# Fitting a nanobody to an Asp23/Gls24 family envelope stress response protein

How does a binder grip a surface with so few large side chains? This site on an Asp23/Gls24 family envelope stress response protein is rich in alanine and proline, interspersed with valine, leucine and acidic residues. A partner must fit small nonpolar groups closely while compensating any charges and backbone polar groups it hides from water.

Target sequence: MSSDAAPAPDAAEAIASATLAVAGVSALHAGVVGEVATYLPGRRVNGVRLRDDSCEVHIVLEWGSPVVATADDVRTAIEPLVDVPVHVTVEDVAGPGDTL

Starting nanobody: DVQLVESGGGLVQPGGSLRLSCAASGFTSSIVSMSWFRQAPGKEREFIGAIRVSDGSTYYADSEKGRFTISRDNSKNTLYLQMNSLRPEDTAVYYCAAITSVYGRGREWRLYWGQGTLVTVSS

Predicted structure:
Amino acid sequence: MSSDAAPAPDAAEAIASATLAVAGVSALHAGVVGEVATYLPGRRVNGVRLRDDSCEVHIVLEWGSPVVATADDVRTAIEPLVDVPVHVTVEDVAGPGDTL
Amino acid sequence: DVQLVESGGGLVQPGGSLRLSCAASGFTSSIVSMSWFRQAPGKEREFIGAIRVSDGSTYYADSEKGRFTISRDNSKNTLYLQMNSLRPEDTAVYYCAAITSVYGRGREWRLYWGQGTLVTVSS
Repeated sequence: MSSDAAPAPDAAEAIASATLAVAGVSALHAGVVGEVATYLPGRRVNGVRLRDDSCEVHIVLEWGSPVVATADDVRTAIEPLVDVPVHVTVEDVAGPGDTL
Repeated sequence: DVQLVESGGGLVQPGGSLRLSCAASGFTSSIVSMSWFRQAPGKEREFIGAIRVSDGSTYYADSEKGRFTISRDNSKNTLYLQMNSLRPEDTAVYYCAAITSVYGRGREWRLYWGQGTLVTVSS
């Protein structure tokens, strides 16, 4: 997907990558019916919804991760990528050995 | 046309330092942020860090804390990655990325990638 300049790739991909790099984040979460996602030609970026005036990021935490601290770390990671407020929602926590 | 061009890659010894550059040209819309990523052979593209253009705020992935520094020059068209204390596992193609936006019916967010520059860390 990288290096493809013909269709304009959505910034959601960079946001998702940065979110997954934060310690304590297990996965991105698209919501129960996939309502939190960014749709691109031929693909979908789960858990990121980038709007005119806000950026929503929905995550699954690793077991044992501090909820508030990890959500704040994600907000801090994404803030330099955009110029809009970042809203982080923790949707779930992975159990020991769970992978979503 | 819009271009991001990385340079400064090459062969460097373990423990050495290297400074990568990314020249941005042809952008008609505002650049919101610029980022560095890398991709080692057989691995997924990995986020390194980013800088917000408007105020210079930076973020670095945990794995790179303390060894890498992201900056922009005063002309605001060139992004840098200063890499110190390099290790063989830092061997990768390093990519520059830019997030832009433009207003039409709503706000259109776009991501642009450079072609990459190879960094090899070897004795």

Every structure here, and every gain, loss or lack of change in binding, is estimated by computation rather than measured. Numbering is sequential along each chain and follows no antibody convention. Each candidate is compared with the parent sequence, meaning the best design so far.

## V32I

The binder's Val32, in CDR1, rests against target Val82 and Asp83. Isoleucine here is predicted to strengthen binding, and V32I is carried forward. Ile32 meets the same residues, so its extra carbon probably improves an existing fit.

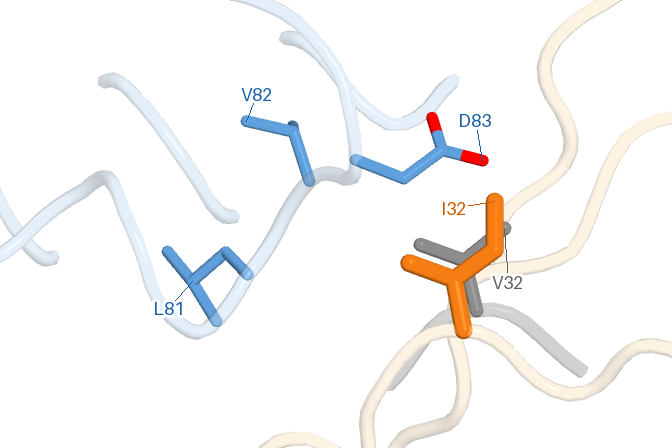
V32I beside target Leu81, Val82 and Asp83, with the old side chain gray, the new one orange and target residues blue. These views use one predicted model apiece and draw its polar contacts as dashes; the text counts only contacts that most of the models share.

## L111W

In CDR3, binder Leu111 lies against target Asp10 and Ala14. Tryptophan is predicted to weaken binding greatly, so leucine stays. No reliable pose emerges; the double ring may be hard to accommodate at the start of the target helix.

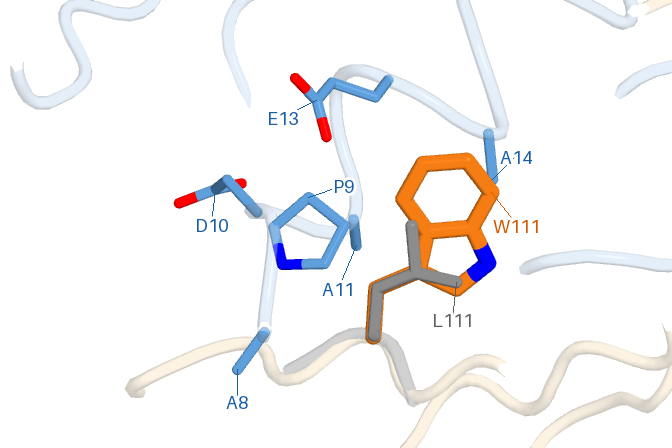
L111W with target Asp10, Ala11 and Ala14.

## W109Y

Binder Trp109, also in CDR3, covers target Leu50, Val82 and Val84 and hydrogen-bonds to the Arg51 backbone. The edit to tyrosine is predicted to weaken binding sharply and is dropped. The complex cannot be modelled confidently. Tyrosine plausibly cannot span this nonpolar patch while also reaching the backbone.

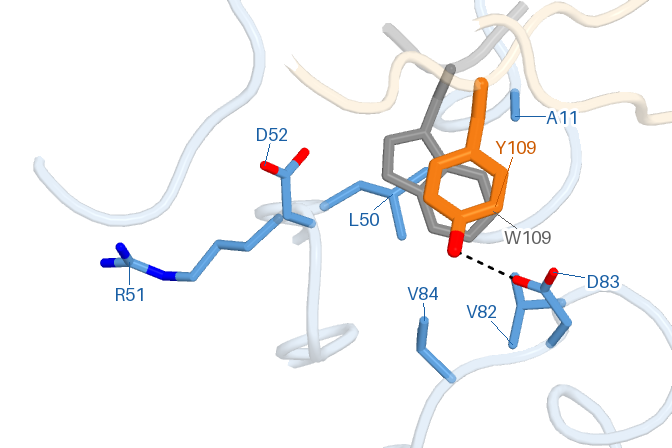
W109Y with target Leu50, Arg51, Val82 and Val84.

## G106R

Gly106 of the binder's CDR3 only grazes target Asp52. With arginine, predicted binding is essentially unchanged, and the parent sequence stands. Arg106 remains marginal to Asp52, while binder Leu111 loses its packing against target Asp10. Nearby opposite charges need not form a useful pair.

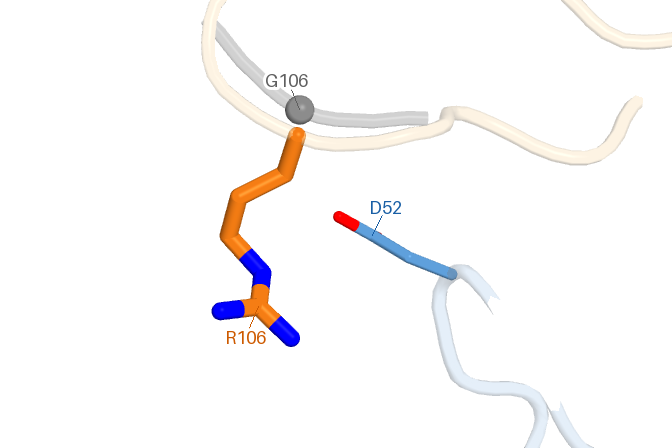
G106R near target Asp52.

## S33F

The binder's CDR1 residue Ser33 sits against target Leu81 and hydrogen-bonds to its backbone. Phenylalanine is predicted to weaken binding severely and is not kept. The candidate has no dependable pose, possibly because the ring crowds a tight space and offers no hydroxyl.

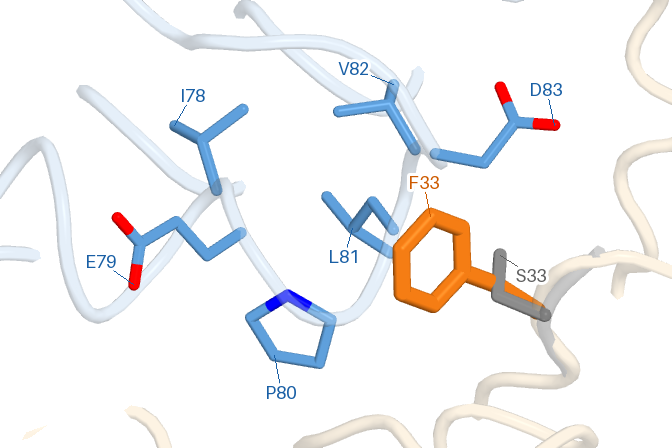
S33F laid onto the parent's pose, near target Pro80, Leu81 and Val82.

## L111D

This edit puts aspartate in place of binder Leu111, which contacts target Asp10 and Ala14. It is predicted to weaken binding greatly and is discarded. The binder's placement becomes uncertain. A carboxylate would probably repel Asp10 and be costly to bury against alanine.

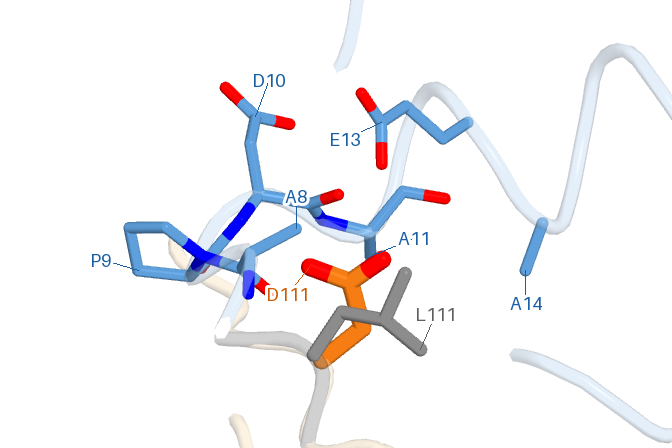
L111D overlaid on the parent's pose, with target Asp10, Ala11 and Ala14.

## R110L

Binder Arg110, in CDR3, makes only glancing contact with target Ala11. Leucine is predicted to strengthen binding, so R110L joins V32I in the parent sequence. Leu110 merely brushes target Ala8 and Ala11, which hardly explains the gain. Removing a long, charged side chain may suit the loop or its alanine-rich surroundings.

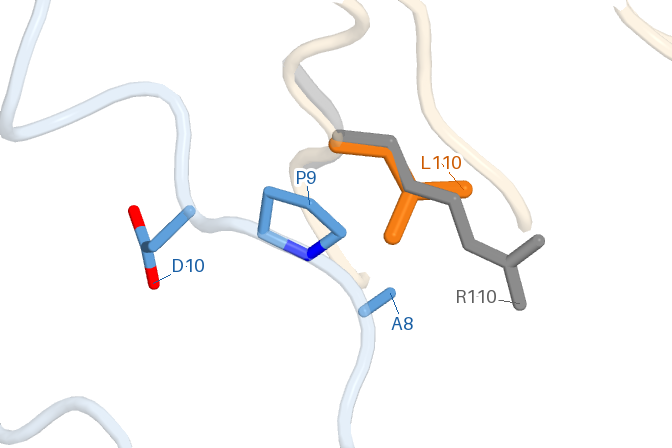
R110L with target Ala8, Pro9 and Asp10.

## V53L

Val53 in the binder's CDR2 has no persistent contact with the target. Leucine leaves predicted binding about the same and is not adopted. Leu53 also stays clear of the target, and a backbone hydrogen bond that appears between binder Arg52 and target Pro80 brings no evident benefit.

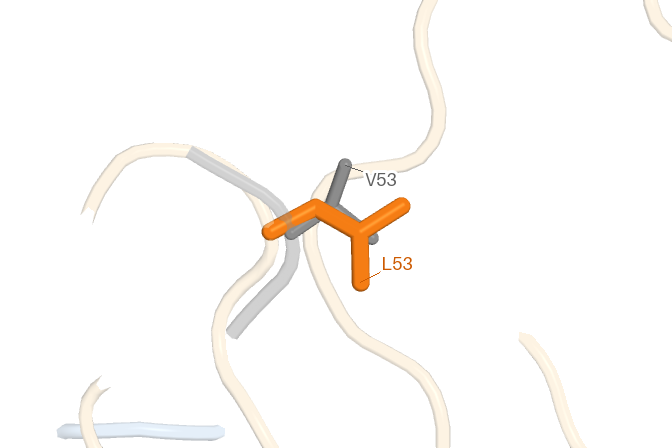
V53L, with no target residue close enough to draw.

## S33Y

Tyrosine now replaces binder Ser33, the residue that touches target Leu81 and bonds to its backbone. The edit is predicted to weaken binding drastically, and serine remains. No trustworthy pose results. Tyrosine has a hydroxyl yet fares like phenylalanine, which suggests that bulk is the shared problem.

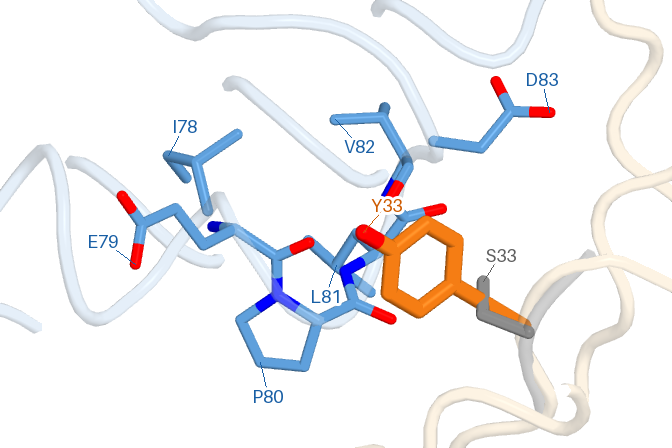
S33Y placed on the parent's pose, beside target Pro80, Leu81 and Val82.

## Y59D

Binder Tyr59, in CDR2, leans on Thr76 and Ala77 of a target helix. Aspartate is predicted to weaken binding greatly and is set aside. Asp59 keeps those neighbours, and binder Asp62 and Ile99 gain contacts with target Ala23 and Leu81, respectively. A small charged group presumably covers the helix far less well than an aromatic ring, even when touching the same residues.

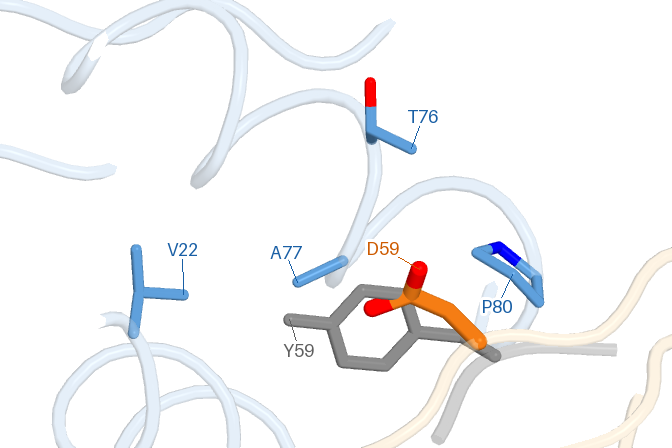
Y59D with target Thr76, Ala77 and Pro80.

## S57N

Nearby in CDR2, binder Ser57 just reaches target Pro80. The asparagine edit is predicted to strengthen binding and enters the parent sequence alongside V32I and R110L. Asn57 settles against Pro80, and binder Ile99 gains contact with target Leu81. The longer side chain likely closes a gap over the proline ring.

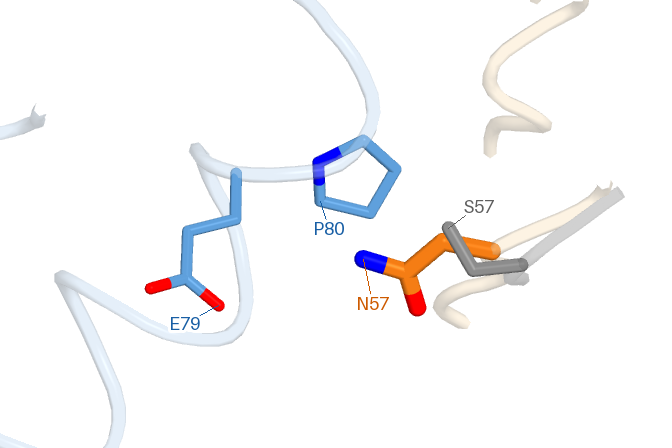
S57N beside target Glu79 and Pro80.

## L110I

In the parent sequence, binder Leu110 lightly touches target Ala11. Its isomer isoleucine makes no appreciable difference to predicted binding, so leucine is retained. Ile110 has no lasting target contact, supporting the idea that losing arginine matters more here than any particular packing.

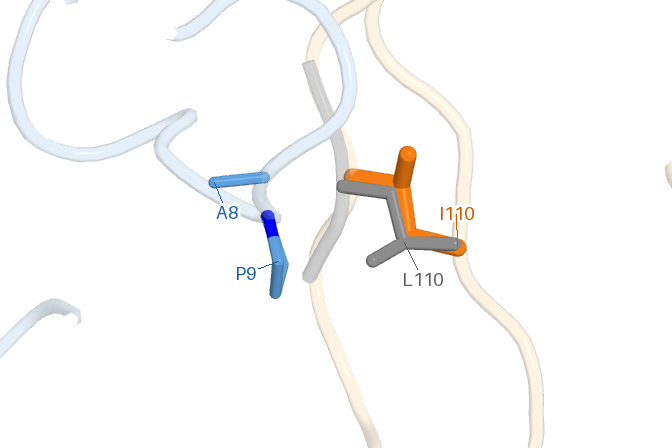
L110I near target Ala8 and Pro9.

## R52Y

From CDR2, binder Arg52 hydrogen-bonds to the backbone of target Glu79 and Val82 and lies against Pro80. Tyrosine is predicted to weaken binding sharply, so arginine stays. Tyr52 contacts target Pro80, Val82 and Asp83 without those hydrogen bonds, and binder Tyr59 loses contact with Pro80. Arginine probably satisfies exposed carbonyls at the helix end in a way that ring packing cannot replace.

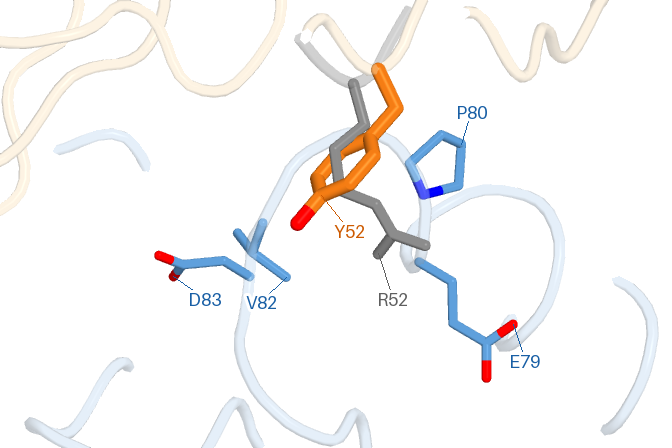
R52Y with target Glu79, Pro80, Val82 and Asp83.

## L111W with R110L and S57N present

Binder Leu111 now contacts target Asp10, Ala11 and Ala14 and shares a backbone hydrogen bond with Ala8. In this setting tryptophan is predicted to weaken binding, though less severely than before, and is again dropped. Trp111 bonds through its backbone to target Pro9 instead and touches Pro9, Ala11, Glu13 and Ala14. The larger ring seems to fit only by shifting how the chains meet.

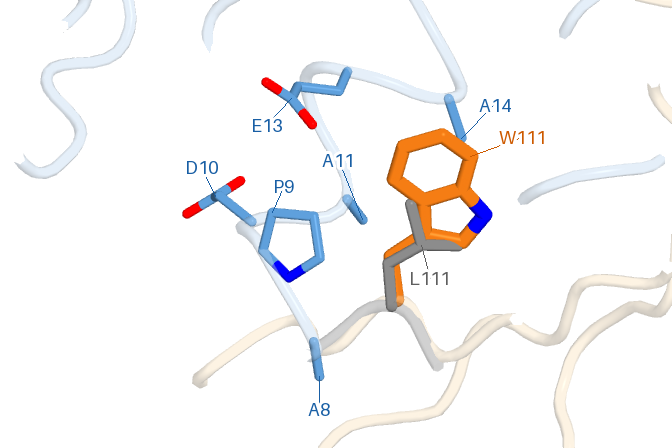
L111W in the updated parent sequence, with target Ala8, Pro9, Glu13 and Ala14.

## W109V

Valine takes the place of binder Trp109, which spans target Leu50, Val82 and Val84 and bonds to the Arg51 backbone. This is predicted to weaken binding greatly, leaving the parent sequence unchanged. No convincing pose forms. Being nonpolar is apparently insufficient without tryptophan's breadth and ring NH.

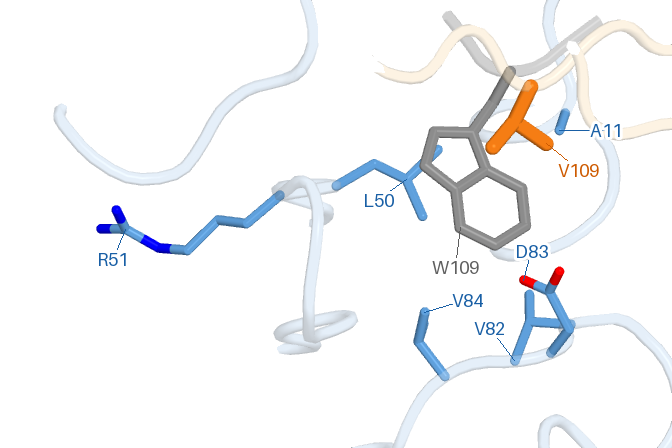
W109V among target Leu50, Arg51, Val82 and Val84.

## W109N

Here binder Trp109, with the same nonpolar contacts and backbone bond, becomes asparagine. The edit is predicted to weaken binding severely and is rejected. The pose is unresolved. Asparagine can donate a hydrogen bond, but probably lacks the necessary reach and nonpolar surface.

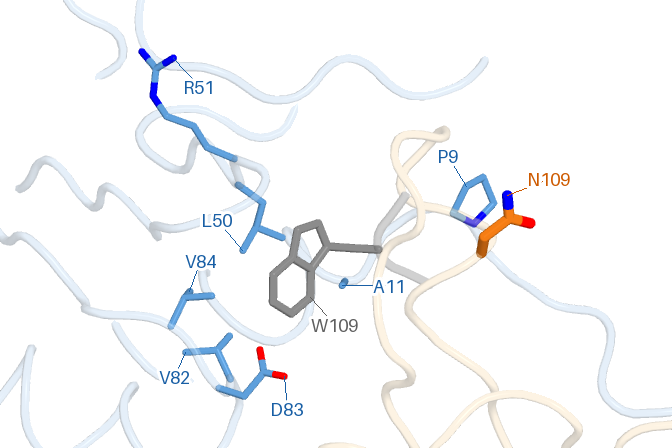
W109N superimposed on the parent's pose, with target Leu50, Arg51, Val82 and Val84.

## G106Y

Binder Gly106, at the fringe of target Asp52, becomes tyrosine. Predicted binding holds roughly level, and glycine is kept. The ring only skims Asp52, as arginine does, suggesting that side chains here mostly face solvent.

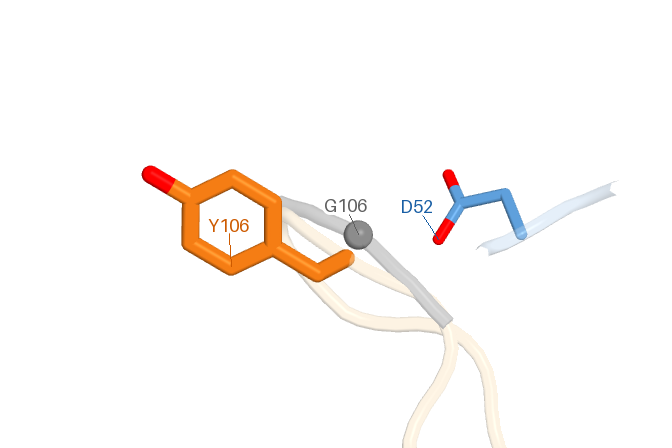
G106Y near target Asp52.

## T58I

Thr58 in the binder's CDR2 has a faint contact with target Pro80. Isoleucine is predicted to leave binding much as it is, and the edit is not carried forward. Ile58 makes no consistent target contact, so this side chain probably contributes little.

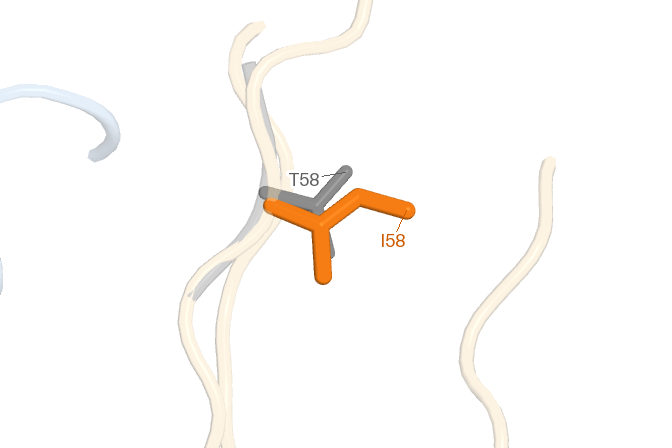
T58I, with no target residue near enough to be shown.

## The resulting design and what the predictions favor

The best design combines V32I, S57N and R110L. Together these edits are predicted to strengthen binding greatly over the starting nanobody, although confidence in the modelled interface is only moderate.

Final sequence: DVQLVESGGGLVQPGGSLRLSCAASGFTSSIISMSWFRQAPGKEREFIGAIRVSDGNTYYADSEKGRFTISRDNSKNTLYLQMNSLRPEDTAVYYCAAITSVYGRGREWLLYWGQGTLVTVSS

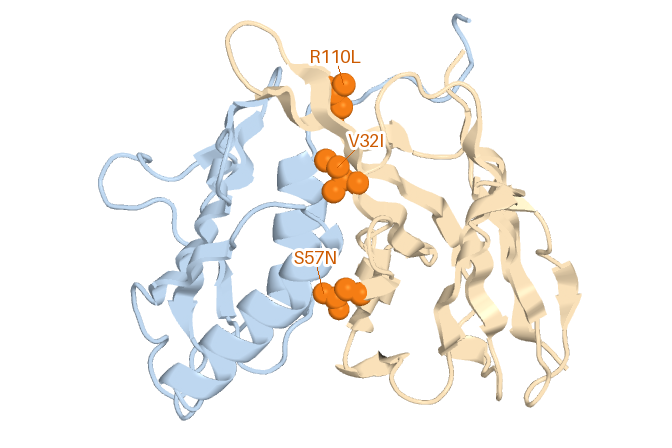
The whole final complex, with the target pale blue, the binder pale orange and side chains that differ from the start as orange spheres.

The predictions favor a binder that combines nonpolar packing with hydrogen bonds to the target's backbone. On the binder, that means a small hydrogen-bonding Ser33 at target Leu81, Arg52 donating to the backbone of target Glu79 and Val82, and an aromatic Tyr59 over the adjoining helix. It also means the broad ring of Trp109 across target Leu50, Val82 and Val84, and a medium-sized, nonpolar Leu111 against target Ala11 and Ala14. Binder Phe37, Phe47, Ala50, Ile99 and Tyr112 add packing, and Arg107 forms a salt bridge with target Asp83, but no edit tests them.

Predicted gains come from slightly larger side chains at binder positions 32 and 57 and an aliphatic one at 110, while the edits tried at 53, 58 and 106 change little. The predictions argue against aromatic bulk at 33 or 111, aspartate at 59 or 111, trading Arg52's hydrogen bonds for a ring, and shrinking Trp109.